User: The target is pyridoxal phosphate homeostasis protein: MSLSGNLIEIREKIIRAQRRGGFSHPVLITAATKTHPPQVIEQAYASGLRCIGENKVQEAEEKFSLLPSLPGLEKRMIGHLQSNKINKAISLFDSIDSINSLSLADKLNVRANNCGKTVSVLLEINTSGEETKSGFNSQNDEEILACFELSNIKIKGLMTVGPFVKDKKETRKAFSLLRELKEGANSQIPSGYPKMKELSMGMSGDFEIAMEEGGTMVRLGTALFGPRREYMKQKKQ

The starting binder is a nanobody, numbered sequentially along its chain: EVQLVESGGGLVQAGESLRLSCAASGSTSYIIISGWYRQPPGKQREGVAAISISGDATYAESVKGRFAISKANAKNTVYLQMNSLRPEDTAVYYCKVRKKFQDYWGQGTQVTVSS

Structure prediction before any mutation:
């Protein structure tokens, strides 16, 4: 199936899943381009995609330096951000979707202030209930609310990866929890502060459930690029 | 719901040092910024130093290189080390913290620097 054919199918599945959940808002498809060469980013752009996500700052720096001008392409950091990579991430990305603690948010805020910038972010939430997993504690909105006081970051919404186990019921619980947490936090933000609008949830294996639960962004790799990514990885040896 | 108690003020000679402490109690989790302000005699309160939750410090120009802010998270305490004190540093010094969209202030501690 071609990238364009995959996109048509994905968009149809999104519309049907949203209808099942009672939603009709626009959904942003973020093409997860980690491990793909820059040519795959250009192919995604040619197909009409305007948002990509990268997991590693160093990989992104190398790949972006090889790209031609791609007007309107939004670049998102969707993987773990190390503190020593913050300055590079600010220069490379339009949004950092993986802010997983108040400490990291504050470090980003300080570096953004030093550069005279305001950086768009999503807060990554641990919806698994496991303390060892990455992200803000979903049962404690106090840390999340503290992030809104950081003047050089703009918190657009929440992100979650969801559970590792492929249980549809647990996956739905995780995505519903993210939506409820956004709504609950928004109700506590004082008048005059912007409210969160975005829910980044759902990947190739579970985006239909995410759409049923009100997701506004999905992060798709395999669903877009299919088994050809595997062939490209093997060939690069 | 946060209470702040300053200590360490007093009378000193120009060129000497003082260390101010601000102990926080009550609901102290997720204080995002802590700072010191001062009100010189007959003047408006002005910012002196601030420290973020991750430990990043900022200073008023008039105190850079002489004052150092720090914190001990385990004690919920913020410090201001004041070196090479000058008569113009004479003021009531206030501790402030920011939590949950609110500012909390201490009662102030007097610092007097004689020439």
């Amino acid at each position: 199936m071609s990238l364009s054919g995959n996109l048509i199918e994905i968009r149809e599945k999104i519309i049907r899943a949203q209808r099942r959940g009672g939603f009709s808002h626009p959904v942003l498809i973020t093409a997860a381009t980690k491990t793909h060469p820059p040519q795959v980013i250009e192919q995604a752009y040619a197909s009409g995609l305007r948002c990509i996500g990268e997991n590693k700052v160093q990989e992104a720096e190398e790949k972006f330096s090889l790209l031609p001008s791609l007007p309107g392409l939004e670049k998102r950091m969707i993987g773990h951000l190390q503190s020593n990579k913050i300055n590079k991430a600010i220069s490379l990305f339009d949004s950092i979707d993986s802010i997983n603690s108040l400490s990291l948010a504050d470090k980003l805020n300080v570096r953004a202030n030093n550069c005279g910038k305001t950086v768009s972010v999503l807060l990554e939430i641990n919806t698994s209930g496991e303390e060892t997993k990455s992200g803000f504690n979903s049962q404690n909105d106090e840390e999340i609310l503290a992030c809104f006081e950081l003047s050089n970051i703009k918190i657009k919404g929440l992100m979650t990866v969801g559970p590792f186990v492929k249980d549809k019921k647990e996956t739905r619980k995780a995505f519903s929890l993210l939506r409820e947490l956004k709504e609950g936090a928004n109700s506590q933000i004082p008048s005059g502060y912007p409210k969160m609008k975005e829910l980044s949830m759902g990947m190739s294996g579970d985006f239909e459930i995410a759409m049923e639960e009100g997701g506004t962004m999905v992060r798709l790799g395999t669903a877009l690029f299919g088994p050809r990514r595997e062939y490209m990885k093997q060939k690069k040896q | 719901e946060v209470q702040l108690v300053e200590s360490g003020g007093g009378l000193v000679q120009a060129g000497e040092s003082l260390r101010l402490s601000c102990a926080a109690s009550g609901s102290t989790s997720y204080i995002i910024i802590s700072g010191w302000y001062r009100q010189p005699p007959g003047k408006q309160r002005e910012g002196v130093a601030a420290i973020s939750i991750s430990g990043d410090a900022t200073y008023a120009e008039s105190v850079k290189g002489r004052f150092a802010i720090s914190k001990a998270n385990a004690k919920n305490t913020v410090y201001l080390q004041m070196n090479s004190l000058r008569p113009e540093d004479t003021a009531v010094y206030y501790c402030k913290v920011r939590k949950k969209f609110q500012d909390y202030w201490g009662q102030g501690t007097q610092v007097t620097v004689s020439s």

Model: Every structure and binding outcome here comes from prediction, with nothing measured.

User: The first trial is S54->T/G55->D/R98->L. In the binder's CDR2, S54 hydrogen-bonds to target D106 and G55 has no stable partner, while R98 in CDR3 forms a salt bridge with target E149. Is this predicted to improve on the starting design, our reference?

Model: Yes, it is an improvement and becomes the reference. T54 keeps the hydrogen bonds and also rests against target S103 and K107. D55 makes no lasting contact, and L98 lies against E149 without the salt bridge. Threonine may help by adding a methyl while keeping the hydroxyl, though its contribution is not isolated.

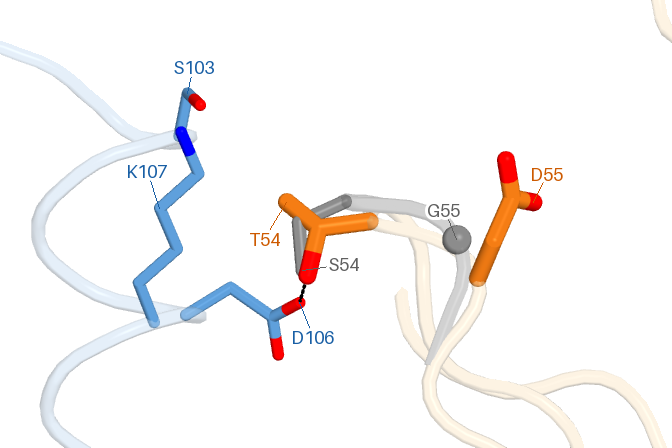
S54->T/G55->D near target S103, D106 and K107, with old side chains gray, new ones orange and target residues blue. Here and below, any dashes link polar atoms that lie close in one sampled model; a bond that most other predictions lack is treated as absent in the text.

User: Were the binder to carry I53->P/T54->D/F101->V, how would it fare? I53 touches target L102 and D106, T54 bonds to D106, and F101 in CDR3 nestles against target F148, E149, P190 and Y193.

Model: Likely far worse than the reference, with no reliable binding arrangement predicted. Aspartate may repel D106, proline could distort CDR2, and valine covers much less surface than phenylalanine.

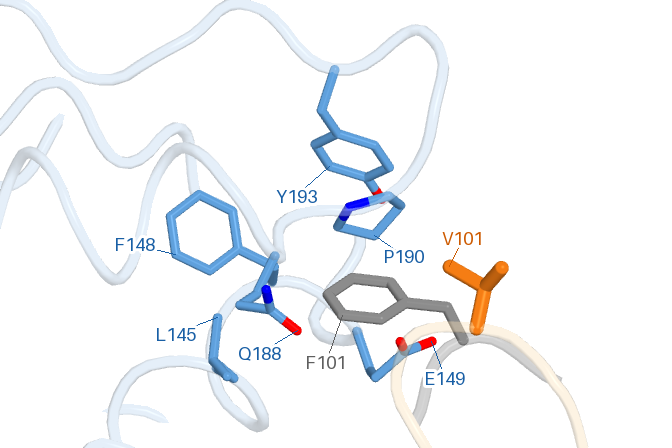
F101->V near target F148, E149, P190 and Y193.

User: Is predicted binding lower or higher after T54->I/L98->R/K100->R? T54 bonds to target D106, while L98 and the backbone of K100 meet target E149.

Model: Much lower. I54 keeps only the backbone hydrogen bond to D106. R98 bonds to target E149 and Y193, and R100 to target D141, E142 and Q188. Meanwhile, in CDR1, S29 loses target E142 and Y30 loses target L102 and N140. The new bonds apparently cannot offset these losses.

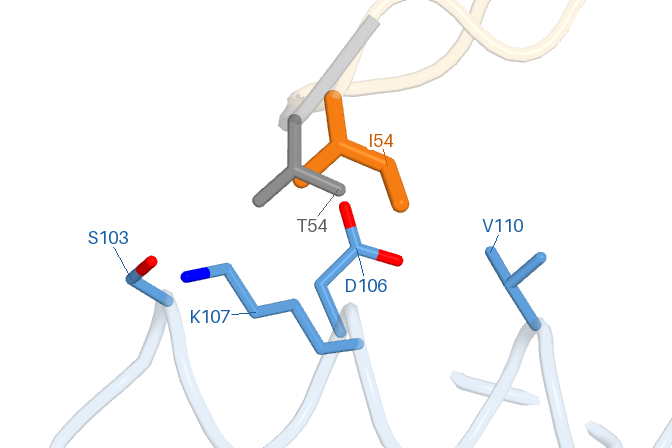
T54->I near target D106, K107 and V110.

User: Is Y30->F/T54->S/F101->I a predicted improvement? Y30 contacts target L102, E142 and E143 and hydrogen-bonds to N140. T54 sits at target D106, and F101 by target F148 and Y193.

Model: No, a large step backward, and the complex cannot be modelled with confidence. Serine already bonded to D106 in the starting design, so suspicion falls more on losing the Y30 hydroxyl or the F101 ring.

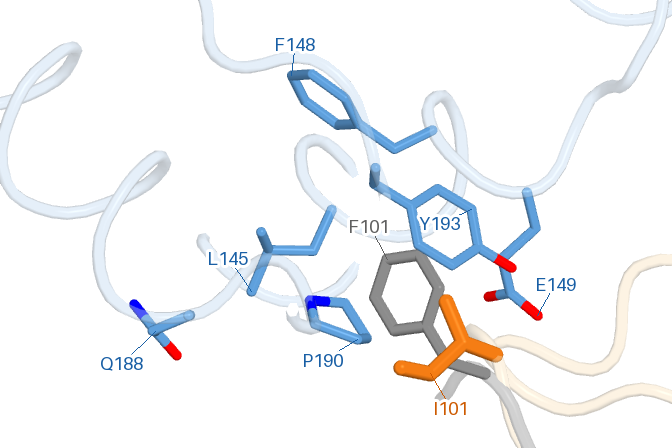
F101->I laid onto the earlier design's pose, near target F148, P190 and Y193.

User: How would S52->T/D56->Y/K99->R fare? In CDR2, S52 hydrogen-bonds to target D106 and D56 touches target V110. In CDR3, K99 forms a salt bridge with target E142.

Model: Likely better than the reference, which it replaces. All three positions keep their partners, and binder K100 gains a salt bridge to E142. Tyrosine plausibly suits the nonpolar V110 better than aspartate, and the other two mutations preserve a hydroxyl and a positive charge. The credit belongs to the set.

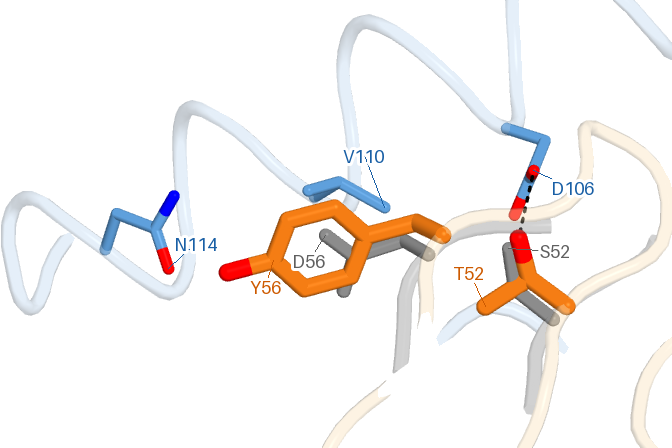
S52->T/D56->Y near target D106, V110 and N114.

User: Is predicted binding lower or higher after Y30->F/T54->R/F101->L? Y30 bonds to target N140, T54 fits against target S103, D106 and K107, and F101 meets target F148, P190 and Y193.

Model: Far lower, with no dependable placement on the target. Arginine could pair with D106 in principle, but may be too bulky here or repelled by K107. The Y30 hydroxyl and F101 ring are also gone again.

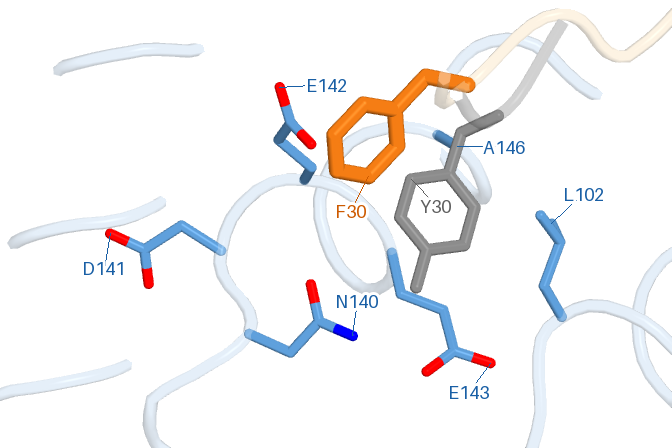
Y30->F laid onto the earlier design's pose, near target L102, N140, E142 and E143.

User: Does Y30->N/T52->V/T54->K improve the prediction? Y30 lies across target L102, N140, E142 and E143, and both threonines hydrogen-bond to target D106.

Model: No, it is a major setback, and no credible complex emerges. Valine resembles threonine in shape but cannot hydrogen-bond through its side chain. Losing both hydroxyls at D106, along with the ring at position 30, probably weakens two anchors at once.

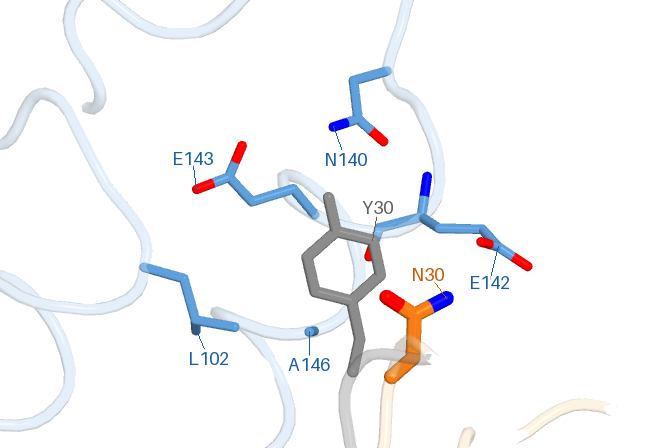
Y30->N laid onto the earlier design's pose, near target L102, N140, E142 and E143.

User: What if CDR3 carried L98->F/R99->S/F101->L? L98 touches target E149, R99 pairs with target E142, and F101 rests on target F148, P190 and Y193.

Model: Likely much worse than the reference, and its position on the target is uncertain. Serine cannot supply the salt bridge, and a ring at position 98 evidently does not make up for the other two mutations.

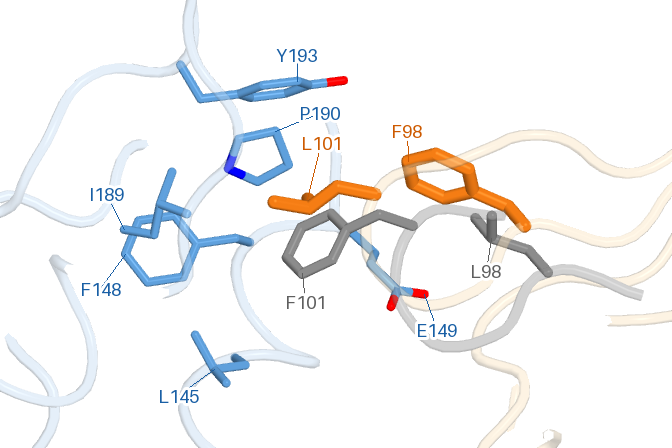
L98->F/F101->L near target F148, E149, P190 and Y193.

User: Does predicted binding fall or rise with Y30->S/Y56->L/R99->F? Y30 covers target L102, N140, E142 and E143, Y56 touches target V110, and R99 pairs with target E142.

Model: It falls sharply, leaving no trustworthy model of the complex. Serine is probably too short to replace tyrosine, and phenylalanine offers E142 no countercharge. Leucine could suit V110, but its effect is hidden here.

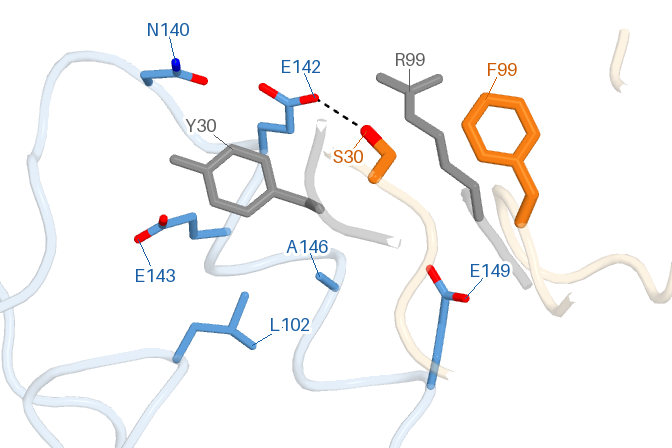
Y30->S/R99->F near target L102, N140, E142 and E143.

User: Is I53->G/T54->D/Y56->S expected to be an improvement? These CDR2 residues line a target helix, I53 at L102 and D106, T54 at S103, D106 and K107, and Y56 at V110.

Model: No, a long step backward, with no convincing fit to the target. Glycine and serine remove much of the nonpolar surface facing that helix, and aspartate again would put negative charge beside D106.

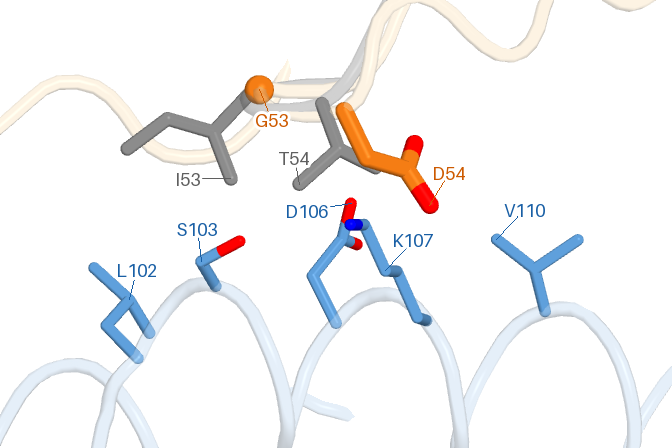
I53->G/T54->D laid onto the earlier design's pose, near target L102, D106 and K107.

User: How would the binder do with S29->D/Y30->W/F101->L? S29 hydrogen-bonds to target E142, Y30 to target N140, and F101 lies against target F148, E149, P190 and Y193.

Model: Likely far worse than the reference, and the prediction gives it no clear placement. Aspartate may repel E142, and tryptophan is bulkier than tyrosine and lacks its hydroxyl. F101->L has appeared in three poor variants, though never alone.

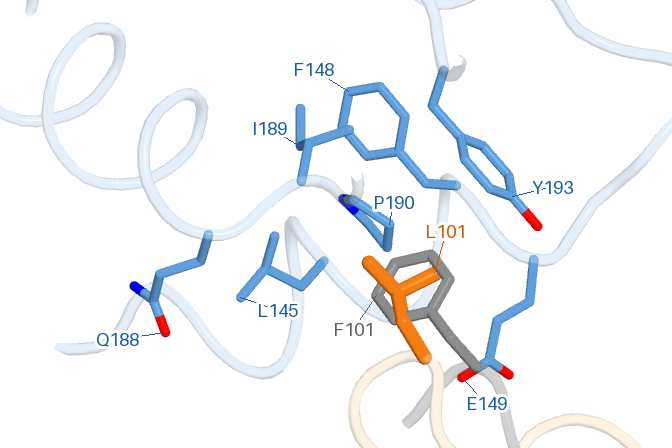
F101->L near target F148, E149, P190 and Y193.

User: Is predicted binding lower or higher after S29->K/A57->P/L98->R? S29 bonds to target E142, A57 in CDR2 has no regular partner, and L98 touches target E149.

Model: Higher, so this becomes the reference. R98 forms a salt bridge with E149 and a hydrogen bond to target Y193. Neither K29 nor P57 holds a contact, and binder I32 loses touch with target L102. The arginine's bonds may help, but it was also in the poor third trial, and the first trial improved while removing it, so the accompanying mutations seem to matter.

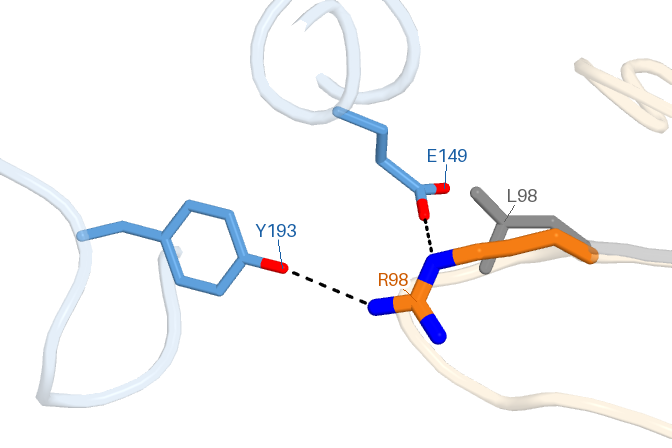
L98->R near target E149 and Y193.

User: Is T54->S/R98->M/F101->M predicted to improve matters? T54 meets target S103, D106 and K107, R98 bonds to target E149 and Y193, and F101 contacts target F148, E149, P190 and Y193.

Model: No, it is considerably worse. S54 keeps its D106 bonds but loses S103, and M98 only grazes E149. M101 retains E149, including a backbone hydrogen bond, but loses the other three partners. Binder I32 regains target L102, yet the thinner CDR3 contact probably matters more.

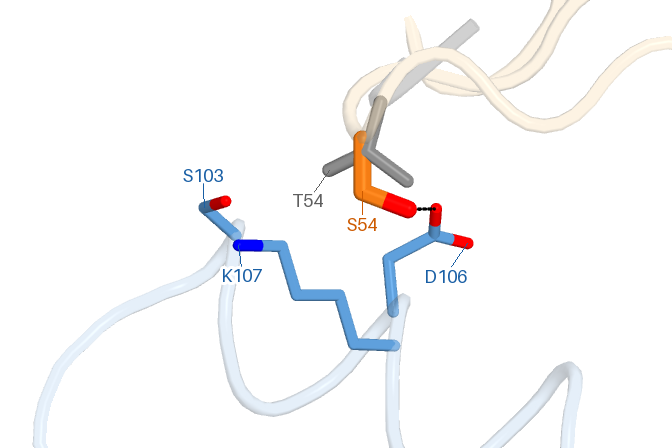
T54->S near target S103, D106 and K107.

User: Were it to carry Y30->H/I53->H/K100->R, how would it compare? Y30 bonds to target N140 and shares target L102 with I53. K100 pairs with target E142, and its backbone bonds to E149.

Model: Likely much worse than the reference. H30 keeps target E142 and E143 but loses L102 and N140. H53 touches target L102, S103 and D106, and binder I32 regains L102. R100 keeps the salt bridge and reaches target L145 and Q188, but loses the E149 bond. Both K100->R variants lose Y30's original contact with N140 and L102 or Y30 itself, so the arginine's own effect is unclear.

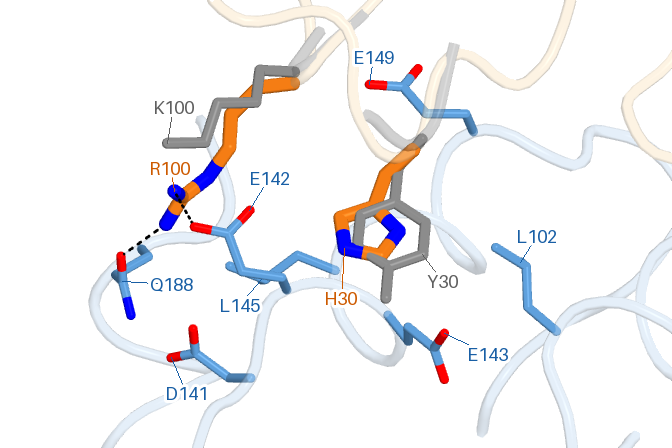
Y30->H/K100->R near target L102, E142, E149 and Q188.

User: Is predicted binding lower or higher after I53->N/Y56->I/K100->Y? I53 touches target L102 and D106, Y56 touches target V110 and now bonds to N114, and K100 engages target E142 and E149.

Model: Far lower, with no well-defined complex. Asparagine is likely a poor partner for leucine, isoleucine cannot make the N114 bond, and tyrosine removes a charge facing E142.

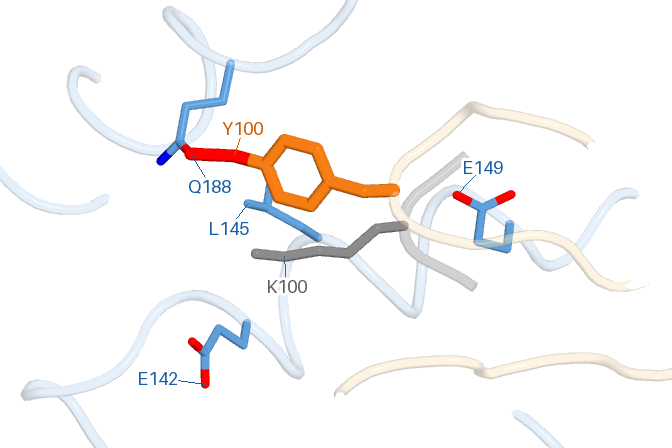
K100->Y near target E142, L145, E149 and Q188.

User: Which design is best overall?

Model: The one from trial 12, predicted to bind far better than the start, with a confidently modelled interface. It carries S29->K/S52->T/S54->T/G55->D/D56->Y/A57->P/K99->R, with R98 restored: EVQLVESGGGLVQAGESLRLSCAASGSTKYIIISGWYRQPPGKQREGVAAITITDYPTYAESVKGRFAISKANAKNTVYLQMNSLRPEDTAVYYCKVRRKFQDYWGQGTQVTVSS

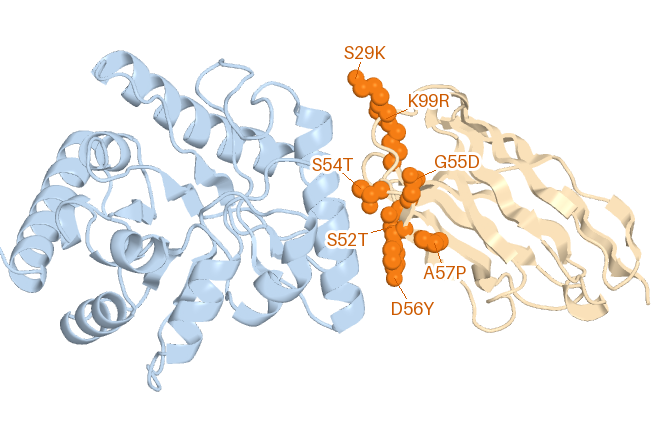
The final complex, target pale blue and binder pale orange, with side chains that differ from the start as orange spheres.

User: What does this target want from a binder?

Model: The predictions favor small hydroxyl side chains at binder positions 52 and 54 for target D106, with nonpolar I53 against target L102 and Y56 reaching target V110 and N114. They favor positive R99 and K100 at target E142. R98 suits target E149, although leucine is tolerated there, and I32 rests on target A146 and E149.

They also favor two rings: Y30, which bonds to target N140, and F101, against target F148, P190 and Y193. Every variant replacing Y30, I53 or F101 is predicted to be far worse, though always alongside other mutations. On that evidence, avoid replacing those three, putting charged or purely nonpolar side chains at 54, or removing the positive charges facing E142.